Shaping a nanobody to a MarR family regulator

The surface this nanobody covers is a patch of aromatic side chains on the target's strands, bordered by polar helix residues and a lysine-bearing loop. The target is a MarR family transcriptional regulator from Sphingobacteriaceae. All structures and binding effects here are computed, and none has been measured.

Target sequence: MALYRKECMPLGRNAIEVMLYAYGKPGITLSEVSRNLLHCNISQTKRTINTLVSKGVFWSFGYGKKGKPKRFYLSEEGNKHASVYLSFLNAE

Starting nanobody: QVQLQESGGGLVQSGGSLRLSCAASRNISDYLEMGWYRQAPGNQRELVASINSDGDTDYVDSVKGRFTISRDIAENTVYLQMNSLNPEDTAVYYCKGGLLEGRVVYPYWGKGTQVTVSS

The two are predicted to dock like this:
């Protein structure tokens, strides 16, 4: 099953996918999410990630210098949300 | 339990210097980022300086050239050297660390140390 397929899904859907991606790979970057997950331009990807930061789902670290991209990590609250959502998806 | 303890605050004349220390109960190399924040009366707490696990530093514009953040892994301590202090630097200074445990970054704060700069 393709993990993406949609061109810049509505913010809520994109936010959930980014959150779950970070659950599996701590320390995600804007460019990897834009390129590998959402397939959106950087601007739209940035808006999704910034919403997650403002809602307390992500912490950001780093300064966005050449070769040292800003990285985003799940907060404790974000991890709880991701874990619950994954449990729901895996419930059978 | 993770703990951060600030020290080195006090009263100093304008133009003077202070060195703040933040002793960590965990190895400071385990923190993705550590930093100093300050809160003046009537203001929100603001970032002053940070240092990440790669040793990269960042500063708010108003302290660039005057303040230097550093760390001593052997002493398990993060420092803020504050030079050319002015009354606008008066605030409670807090140490903060972001510790990665598994996939989650947990924030830890010290209790703060008062810095007062007299004119």
């Amino acid at each position: 099953m393709a993990l993406y397929r949609k061109e810049c899904m509505p913010l809520g859907r994109n936010a959930i996918e980014v959150m779950l991606y970070a659950y599996g790979k701590p320390g995600i970057t804007l460019s990897e999410v834009s390129r590998n997950l959402l397939h959106c331009n950087i601007s739209q990807t940035k808006r999704t990630i910034n919403t997650l930061v403002s809602k307390g789902v992500f912490w950001s670290f780093g300064y966005g210098k050449k070769g040292k991209p800003k990285r985003f990590y799940l907060s404790e609250e974000g991890n709880k949300h991701a874990s619950v959502y994954l449990s729901f998806l895996n419930a059978e | 339990q993770v703990q951060l303890q600030e020290s080195g605050g006090g009263l100093v004349q304008s133009g003077g210097s202070l060195r703040l220390s933040c002793a960590a109960s965990r190895n400071i190399s385990d923190y993705l980022e550590m930093g100093w924040y300050r809160q003046a009366p009537g203001n929100q707490r603001e970032l002053v300086a940070s240092i990440n696990s790669d040793g990269d530093t960042d500063y708010v514009d108003s302290v660039k050239g005057r303040f230097t953040i550093s760390r001593d892994i052997a002493e398990n301590t993060v420092y803020l050297q504050m030079n050319s202090l002015n009354p606008e630097d008066t605030a409670v200074y807090y140490c903060k660390g972001g510790l990665l445990e598994g996939r989650v970054v947990y924030p830890y704060w010290g209790k703060g140390t008062q810095v007062t700069v007299s004119s």

Residues are numbered sequentially along each chain, without an antibody numbering scheme. Every mutation is in the binder, and each mutant is built from and compared with the working design, the best one so far.

How does a mutant with Asp56 to Gly, Thr57 to Val and Pro107 to Tyr compare with the starting design? It is predicted to do far worse, with no reliable bound structure. In CDR2, Asp56 forms a salt bridge with the target's Lys68, while Thr57 only grazes its Lys65. In CDR3, Pro107 rests on target Trp59. Losing the charge pair or the proline's rigidity could each be costly, but their effects cannot be separated.

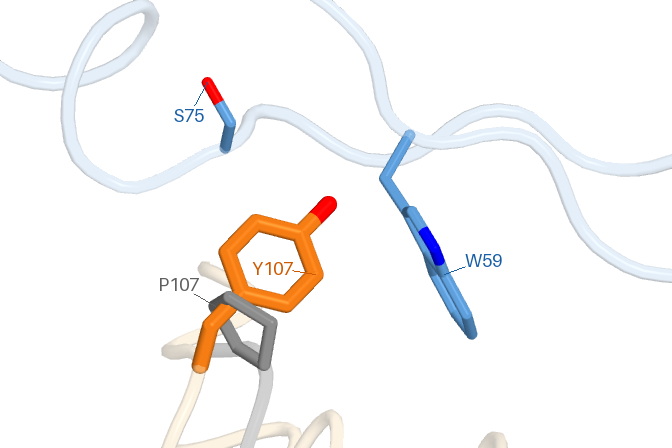
Pro107 to Tyr beside Trp59 and Ser75, with the old side chain gray, the new one orange and target residues blue. Dashes in these pictures mark polar contacts in a single prediction; the description keeps to bonds found in a majority of the models.

Would skipping Val104 to Arg mean missing a better binder? Yes, it is predicted to bind better, and it becomes the working design. Val104 in CDR3 lies against the target's Ser75, Glu76 and Asn79, whereas arginine keeps only Asn79. The nanobody shifts, so that its Glu33 hydrogen-bonds to target Tyr73 and its framework residues Tyr37 and Leu47 reach target Phe61 and Gly62. Binder Leu32 leaves target Tyr73, and binder Arg103 loses contacts with target Tyr23. The gain may come from this new seating more than from the arginine's own contact.

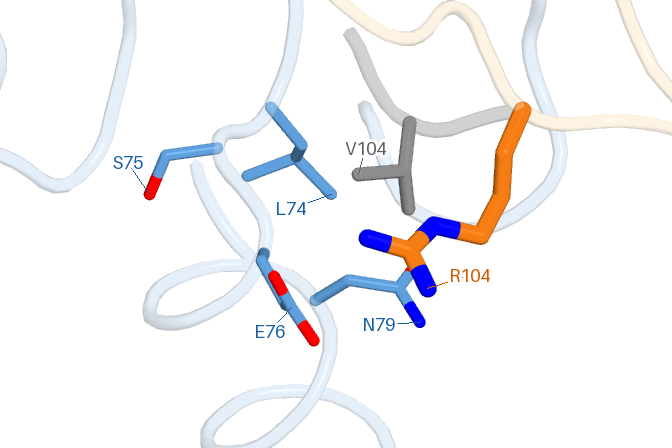
Val104 to Arg near the target's Leu74, Ser75, Glu76 and Asn79.

Is Arg103 to Lys harmful or helpful to the complex? Neither, as it is predicted to be roughly neutral, and Arg103 stays. In the shifted pose, this CDR3 arginine touches the target's Gly24 and hydrogen-bonds to its backbone. Lysine keeps the touch without the bond, and binder Leu47 slips off target Tyr63. Another long, positive side chain seems to be enough here.

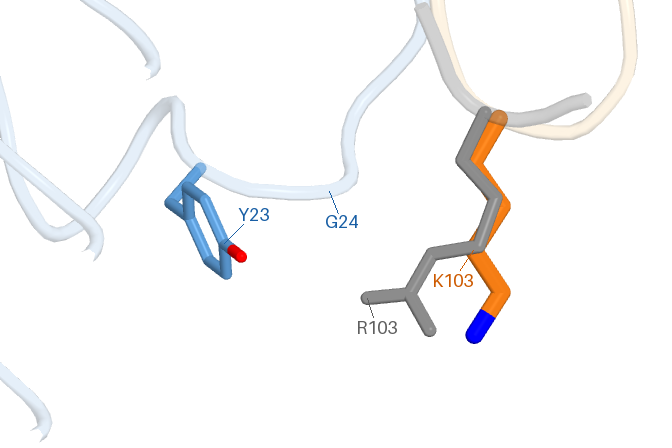
Arg103 to Lys beside the target's Tyr23 and Gly24.

How do Gly35 to Met, Thr57 to Asp and Asp58 to Trp affect the binder? Together they probably leave it far behind the working design, and no dependable pose emerges. Gly35 in CDR1 just brushes target Phe61, Thr57 is marginally near target Lys68, and Asp58 in CDR2 lies against target Tyr63 and Lys65. Methionine and tryptophan both add considerable bulk, so crowding is a plausible cause.

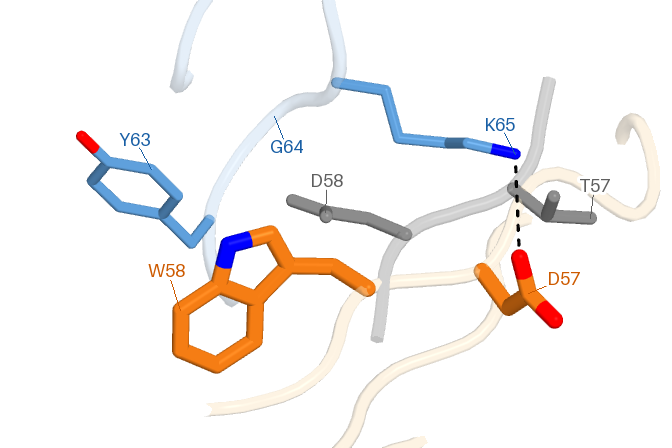
Asp58 to Trp and Thr57 to Asp near the target's Tyr63, Gly64 and Lys65.

Would anything be missed by dropping the mutant with Thr57 to Ser, Tyr59 to Val and Val105 to Gly? No, predicted binding falls sharply and the pose becomes uncertain. The binder's Thr57 and Tyr59 hardly reach the target, but Val105 in CDR3 nestles against target Pro26, Trp59 and Tyr73. Glycine removes that hydrophobic side chain and loosens the backbone, making it the likeliest, though unproven, cause.

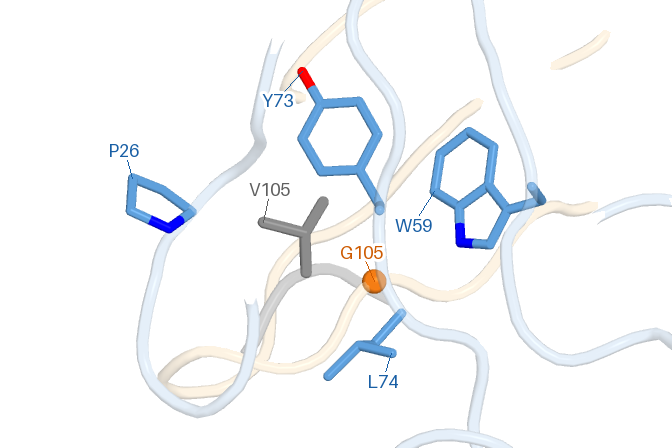
Val105 to Gly among the target's Pro26, Trp59, Tyr73 and Leu74.

Do Glu33 to Gln, Gly98 to Tyr and Arg104 to Val harm or help? They are predicted to help greatly, and this mutant becomes the working design. Gly98 in CDR3 scarcely reaches the target's Trp59 and Phe61, while tyrosine packs against both. Gln33 in CDR1 stays on target Phe61 but lacks glutamate's hydrogen bond to target Tyr73. The restored Val104 again meets target Ser75, Glu76 and Asn79.

The pose shifts once more. Binder Leu32 settles on target Phe61 and Tyr73, binder Ser50 hydrogen-bonds to target Tyr63, and the framework contacts of Tyr37 and Leu47 go. Filling a gap beside two aromatic rings with a third is an appealing explanation, but the credit belongs to the mutations as a set.

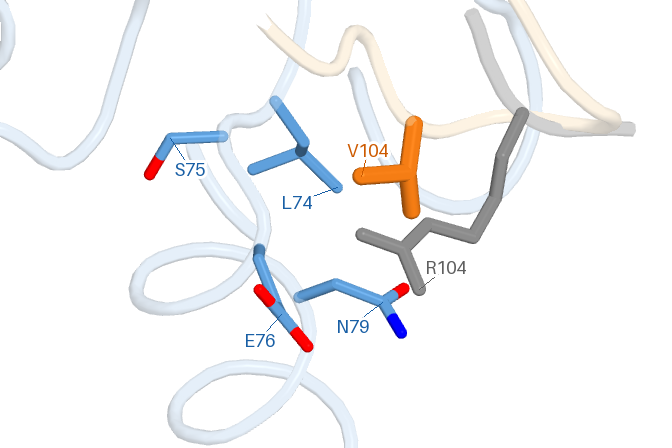
Arg104 to Val near the target's Leu74, Ser75, Glu76 and Asn79.

Where does a mutant with Ser50 to Val, Val104 to Tyr and Val105 to Asp stand? It probably falls far short of the working design, and it cannot be placed reliably on the target. Valine cannot make the hydrogen bond from Ser50 in CDR2 to target Tyr63, and tyrosine needs more room than Val104. Val105 now sits on target Trp59, Phe61 and Tyr73, with backbone hydrogen bonds to target Trp59 and Leu74. Burying an aspartate's charge among those rings is likely to be unfavorable.

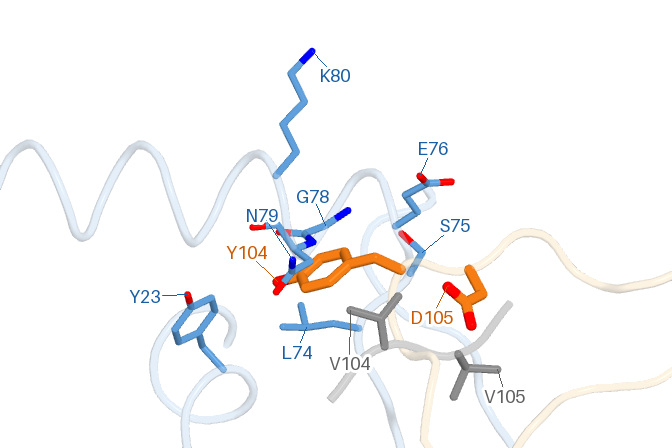
Val105 to Asp and Val104 to Tyr, laid onto the earlier pose, near the target's Tyr23, Leu74, Ser75, Glu76 and Asn79.

Would passing over Leu32 to Tyr, Thr57 to Gln and Arg103 to His cost a better binder? No, this mutant is predicted to bind much worse. Tyr32 in CDR1 touches target Phe61 and Tyr73, as leucine does, and Gln57 stays peripheral. Arg103 hydrogen-bonds to both the side chain and backbone of target Tyr23, whereas histidine bonds to target Asn79 and the Gly24 backbone. Binder Asp54 also loses its salt bridge to target Lys68. These changes may contribute, but the contacts do not readily explain so large a drop.

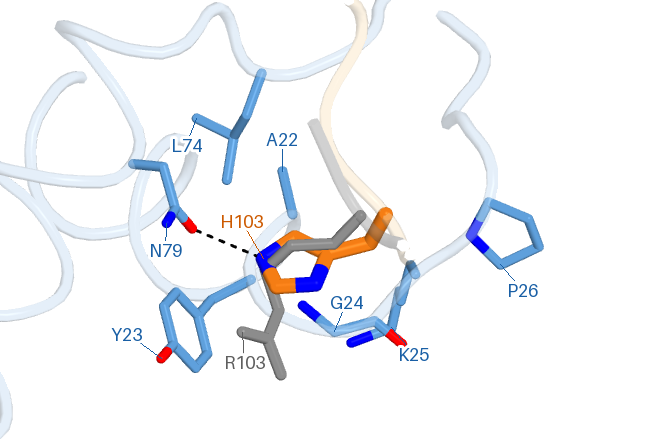
Arg103 to His beside the target's Tyr23, Gly24, Lys25 and Asn79.

Is Asp54 to Asn harmful or helpful? It is harmful, according to the prediction. Asp54 in CDR2 pairs with the target's Lys68, while asparagine, similar in size but uncharged, holds no stable contact. Binder Arg103 also loses a hydrogen bond to target Tyr23 and its packing against target Asn79. The salt bridge appears to be useful, at least when nothing takes its place.

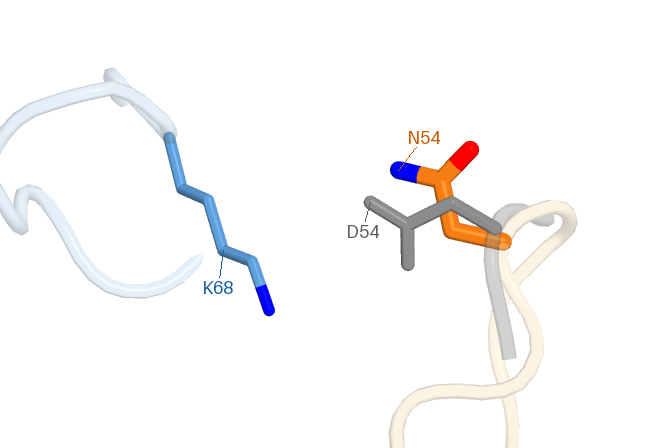
Asp54 to Asn near the target's Lys68.

What does Tyr106 to Phe do to this binder? It probably matches the working design, which keeps its tyrosine. Either ring at this CDR3 position rests against the target's Glu76, although in the mutant binder Arg103 comes off target Asn79. The hydroxyl therefore seems to add little.

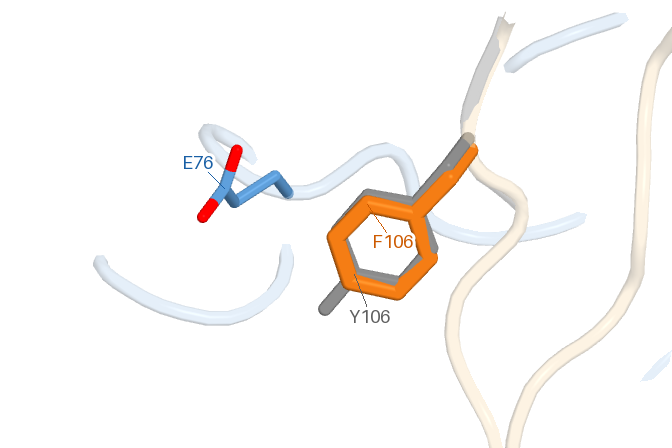
Tyr106 to Phe beside the target's Glu76.

Would leaving out Ser50 to Ile, Asn52 to Leu and Val104 to Trp mean overlooking a better binder? No, predicted binding declines steeply, with no trustworthy pose. Ser50 hydrogen-bonds to target Tyr63 and Asn52 leans on the same ring, so two polar CDR2 contacts turn hydrophobic at once. Tryptophan may also fit poorly by target Ser75, Glu76 and Asn79. Size alone is an incomplete explanation, since the long but flexible arginine was accommodated at position 104 earlier.

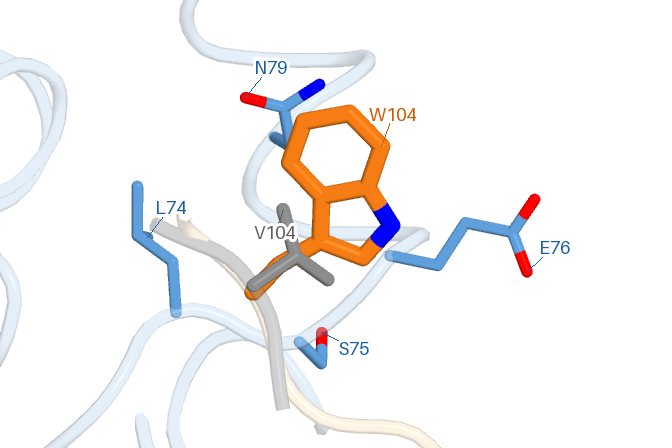
Val104 to Trp near the target's Leu74, Ser75, Glu76 and Asn79.

Are Ser50 to Met, Leu100 to Trp and Val105 to Met good or bad for the complex? The prediction is that they are very harmful, leaving no well-defined complex. Methionine gives up Ser50's hydrogen bond to target Tyr63. Leu100 in CDR3 and Val105 both lie on target Tyr73, so enlarging them together may overfill the space around that ring.

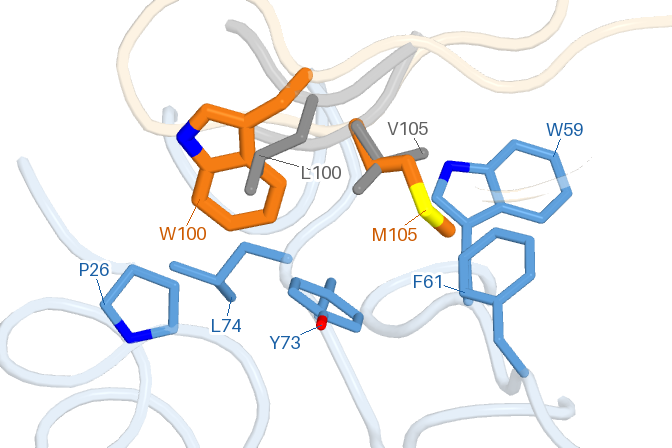
Val105 to Met and Leu100 to Trp, laid onto the earlier pose, near the target's Trp59, Phe61, Tyr73 and Leu74.

How does the binder fare with Gln33 to Glu, Asp54 to Trp and Asp56 to Lys? It probably performs about as well as the working design, which is retained. Both salt bridges to target Lys68 disappear, but Trp54 spreads over target Phe61, Gly62 and Tyr73. Lys56 still touches target Tyr63, and Glu33 stays on target Phe61. Binder Asn52 gains a hydrogen bond to the backbone of target Gly62, while binder Ser50 and Asp58 let go of target Tyr63. New packing may offset the lost charge pairs, which would explain why Trp54 is tolerated here while Asn54 alone is costly.

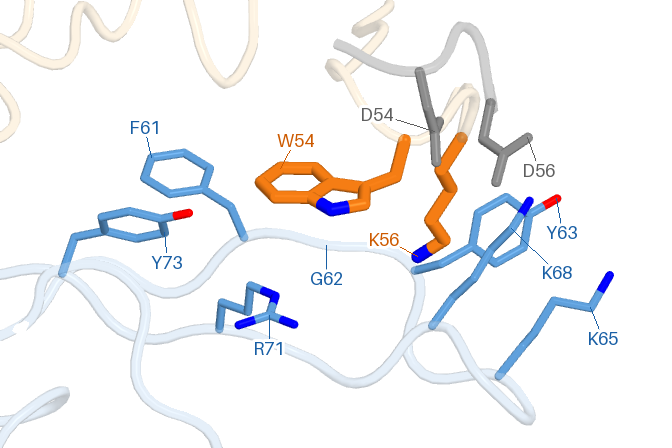
Asp54 to Trp and Asp56 to Lys near the target's Phe61, Gly62, Tyr63, Lys68 and Tyr73.

Would a better binder be lost by setting aside Ser50 to Thr, Asn52 to Arg and Tyr98 to Met? No, binding is predicted to weaken. Thr50 has a hydroxyl yet fails to keep serine's bond to target Tyr63. Arg52 touches target Gly62 instead of Tyr63, and binder Asp56 leaves that ring too. Met98 still covers target Trp59 and Phe61. The cost could lie in the looser hold on Tyr63 or in losing the aromatic ring at position 98.

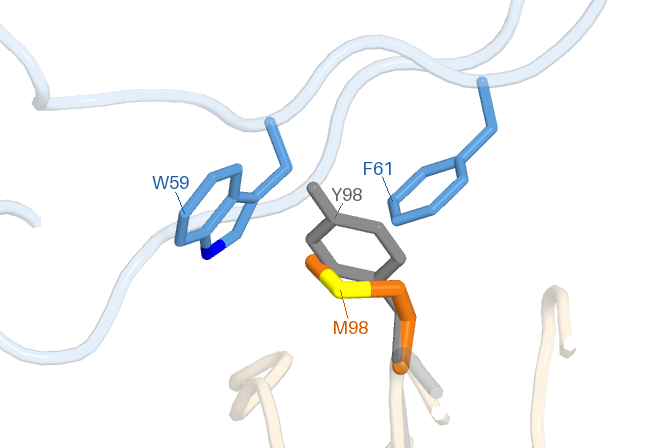
Tyr98 to Met against the target's Trp59 and Phe61.

Do Leu32 to Met, Val104 to Ser and Val105 to Phe hurt or help? They are predicted to hurt badly, and no convincing pose is found. Leu32 and Val105 both press on target Phe61 and Tyr73, and Val104 lies along target Ser75, Glu76 and Asn79. Methionine and phenylalanine remain hydrophobic, which suggests that shape matters on the aromatic patch, though Ser104 may share the blame.

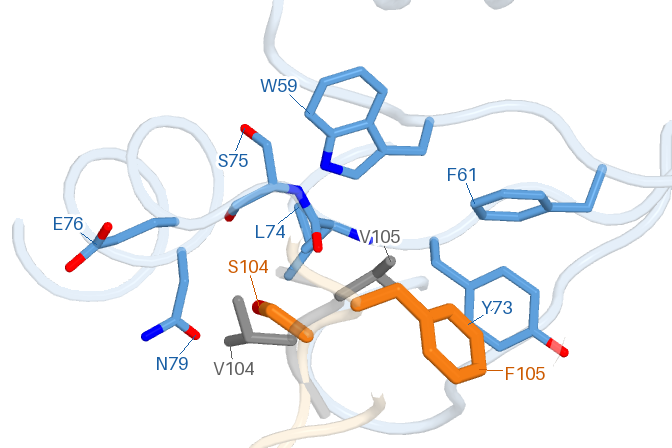
Val105 to Phe and Val104 to Ser, laid onto the earlier pose, near the target's Trp59, Phe61, Tyr73, Glu76 and Asn79.

How does a mutant with Leu32 to Asp, Thr57 to Ile and Tyr106 to His measure up? It probably underperforms the working design by a wide margin, with no credible bound arrangement. Aspartate puts a charge where Leu32 meets target Phe61 and Tyr73, a likely mismatch. Thr57 only skims target Tyr63 and Lys65, and histidine offers a smaller, more polar ring where Tyr106 meets target Glu76. No one mutation can be singled out.

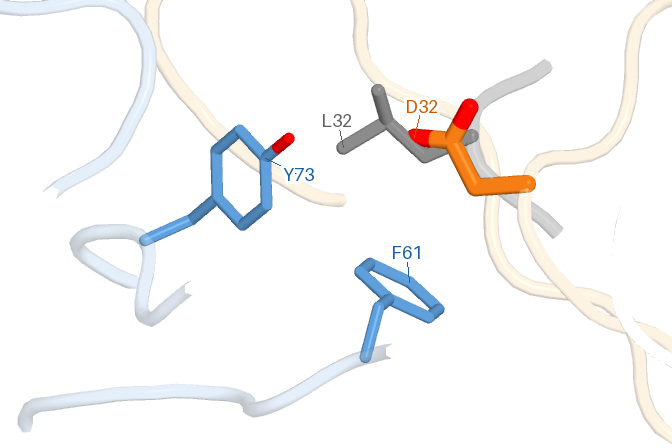
Leu32 to Asp beside the target's Phe61 and Tyr73.

The best design overall differs from the start by Glu33 to Gln and Gly98 to Tyr, with position 104 back at valine. It is predicted to bind far better than the starting nanobody, and its interface is modelled with confidence.

Final nanobody: QVQLQESGGGLVQSGGSLRLSCAASRNISDYLQMGWYRQAPGNQRELVASINSDGDTDYVDSVKGRFTISRDIAENTVYLQMNSLNPEDTAVYYCKGYLLEGRVVYPYWGKGTQVTVSS

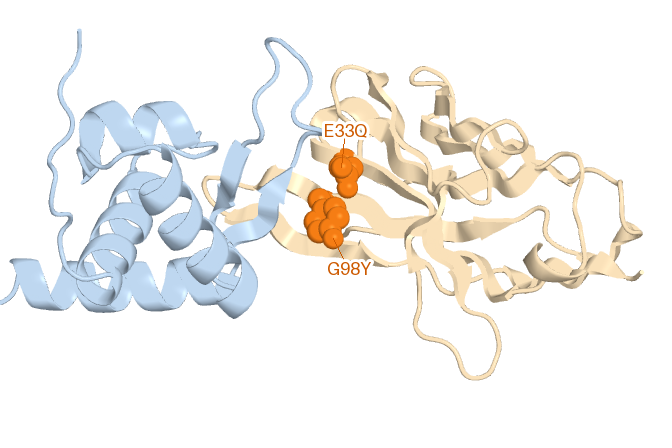
The final complex, with the target pale blue, the binder pale orange and the side chains that differ from the start as orange spheres.

What does this target want from a binder? The predictions favor close hydrophobic cover of its Trp59, Phe61 and Tyr73, supplied by the binder's Leu32, Tyr98, Leu100, Val105 and Pro107, with Gln33 alongside. Compact Val105 looks central, adding backbone hydrogen bonds to target Trp59 and Leu74. Every mutant that replaces it loses a reliable pose, although all carry other mutations too.

Around that core, the predictions favor small, polar Ser50 and Asn52 at target Tyr63, and acidic Asp54 and Asp56 at target Lys68, unless new packing replaces those salt bridges. In CDR3 they favor a long, basic side chain at position 103 near target Tyr23, valine at 104 in the final pose, and tyrosine or phenylalanine at 106 against target Glu76. They argue against removing Asp54's charge with nothing in return and, more tentatively, against charges on the aromatic patch, hydrophobic replacements for Ser50, and large rings at positions 104 and 105.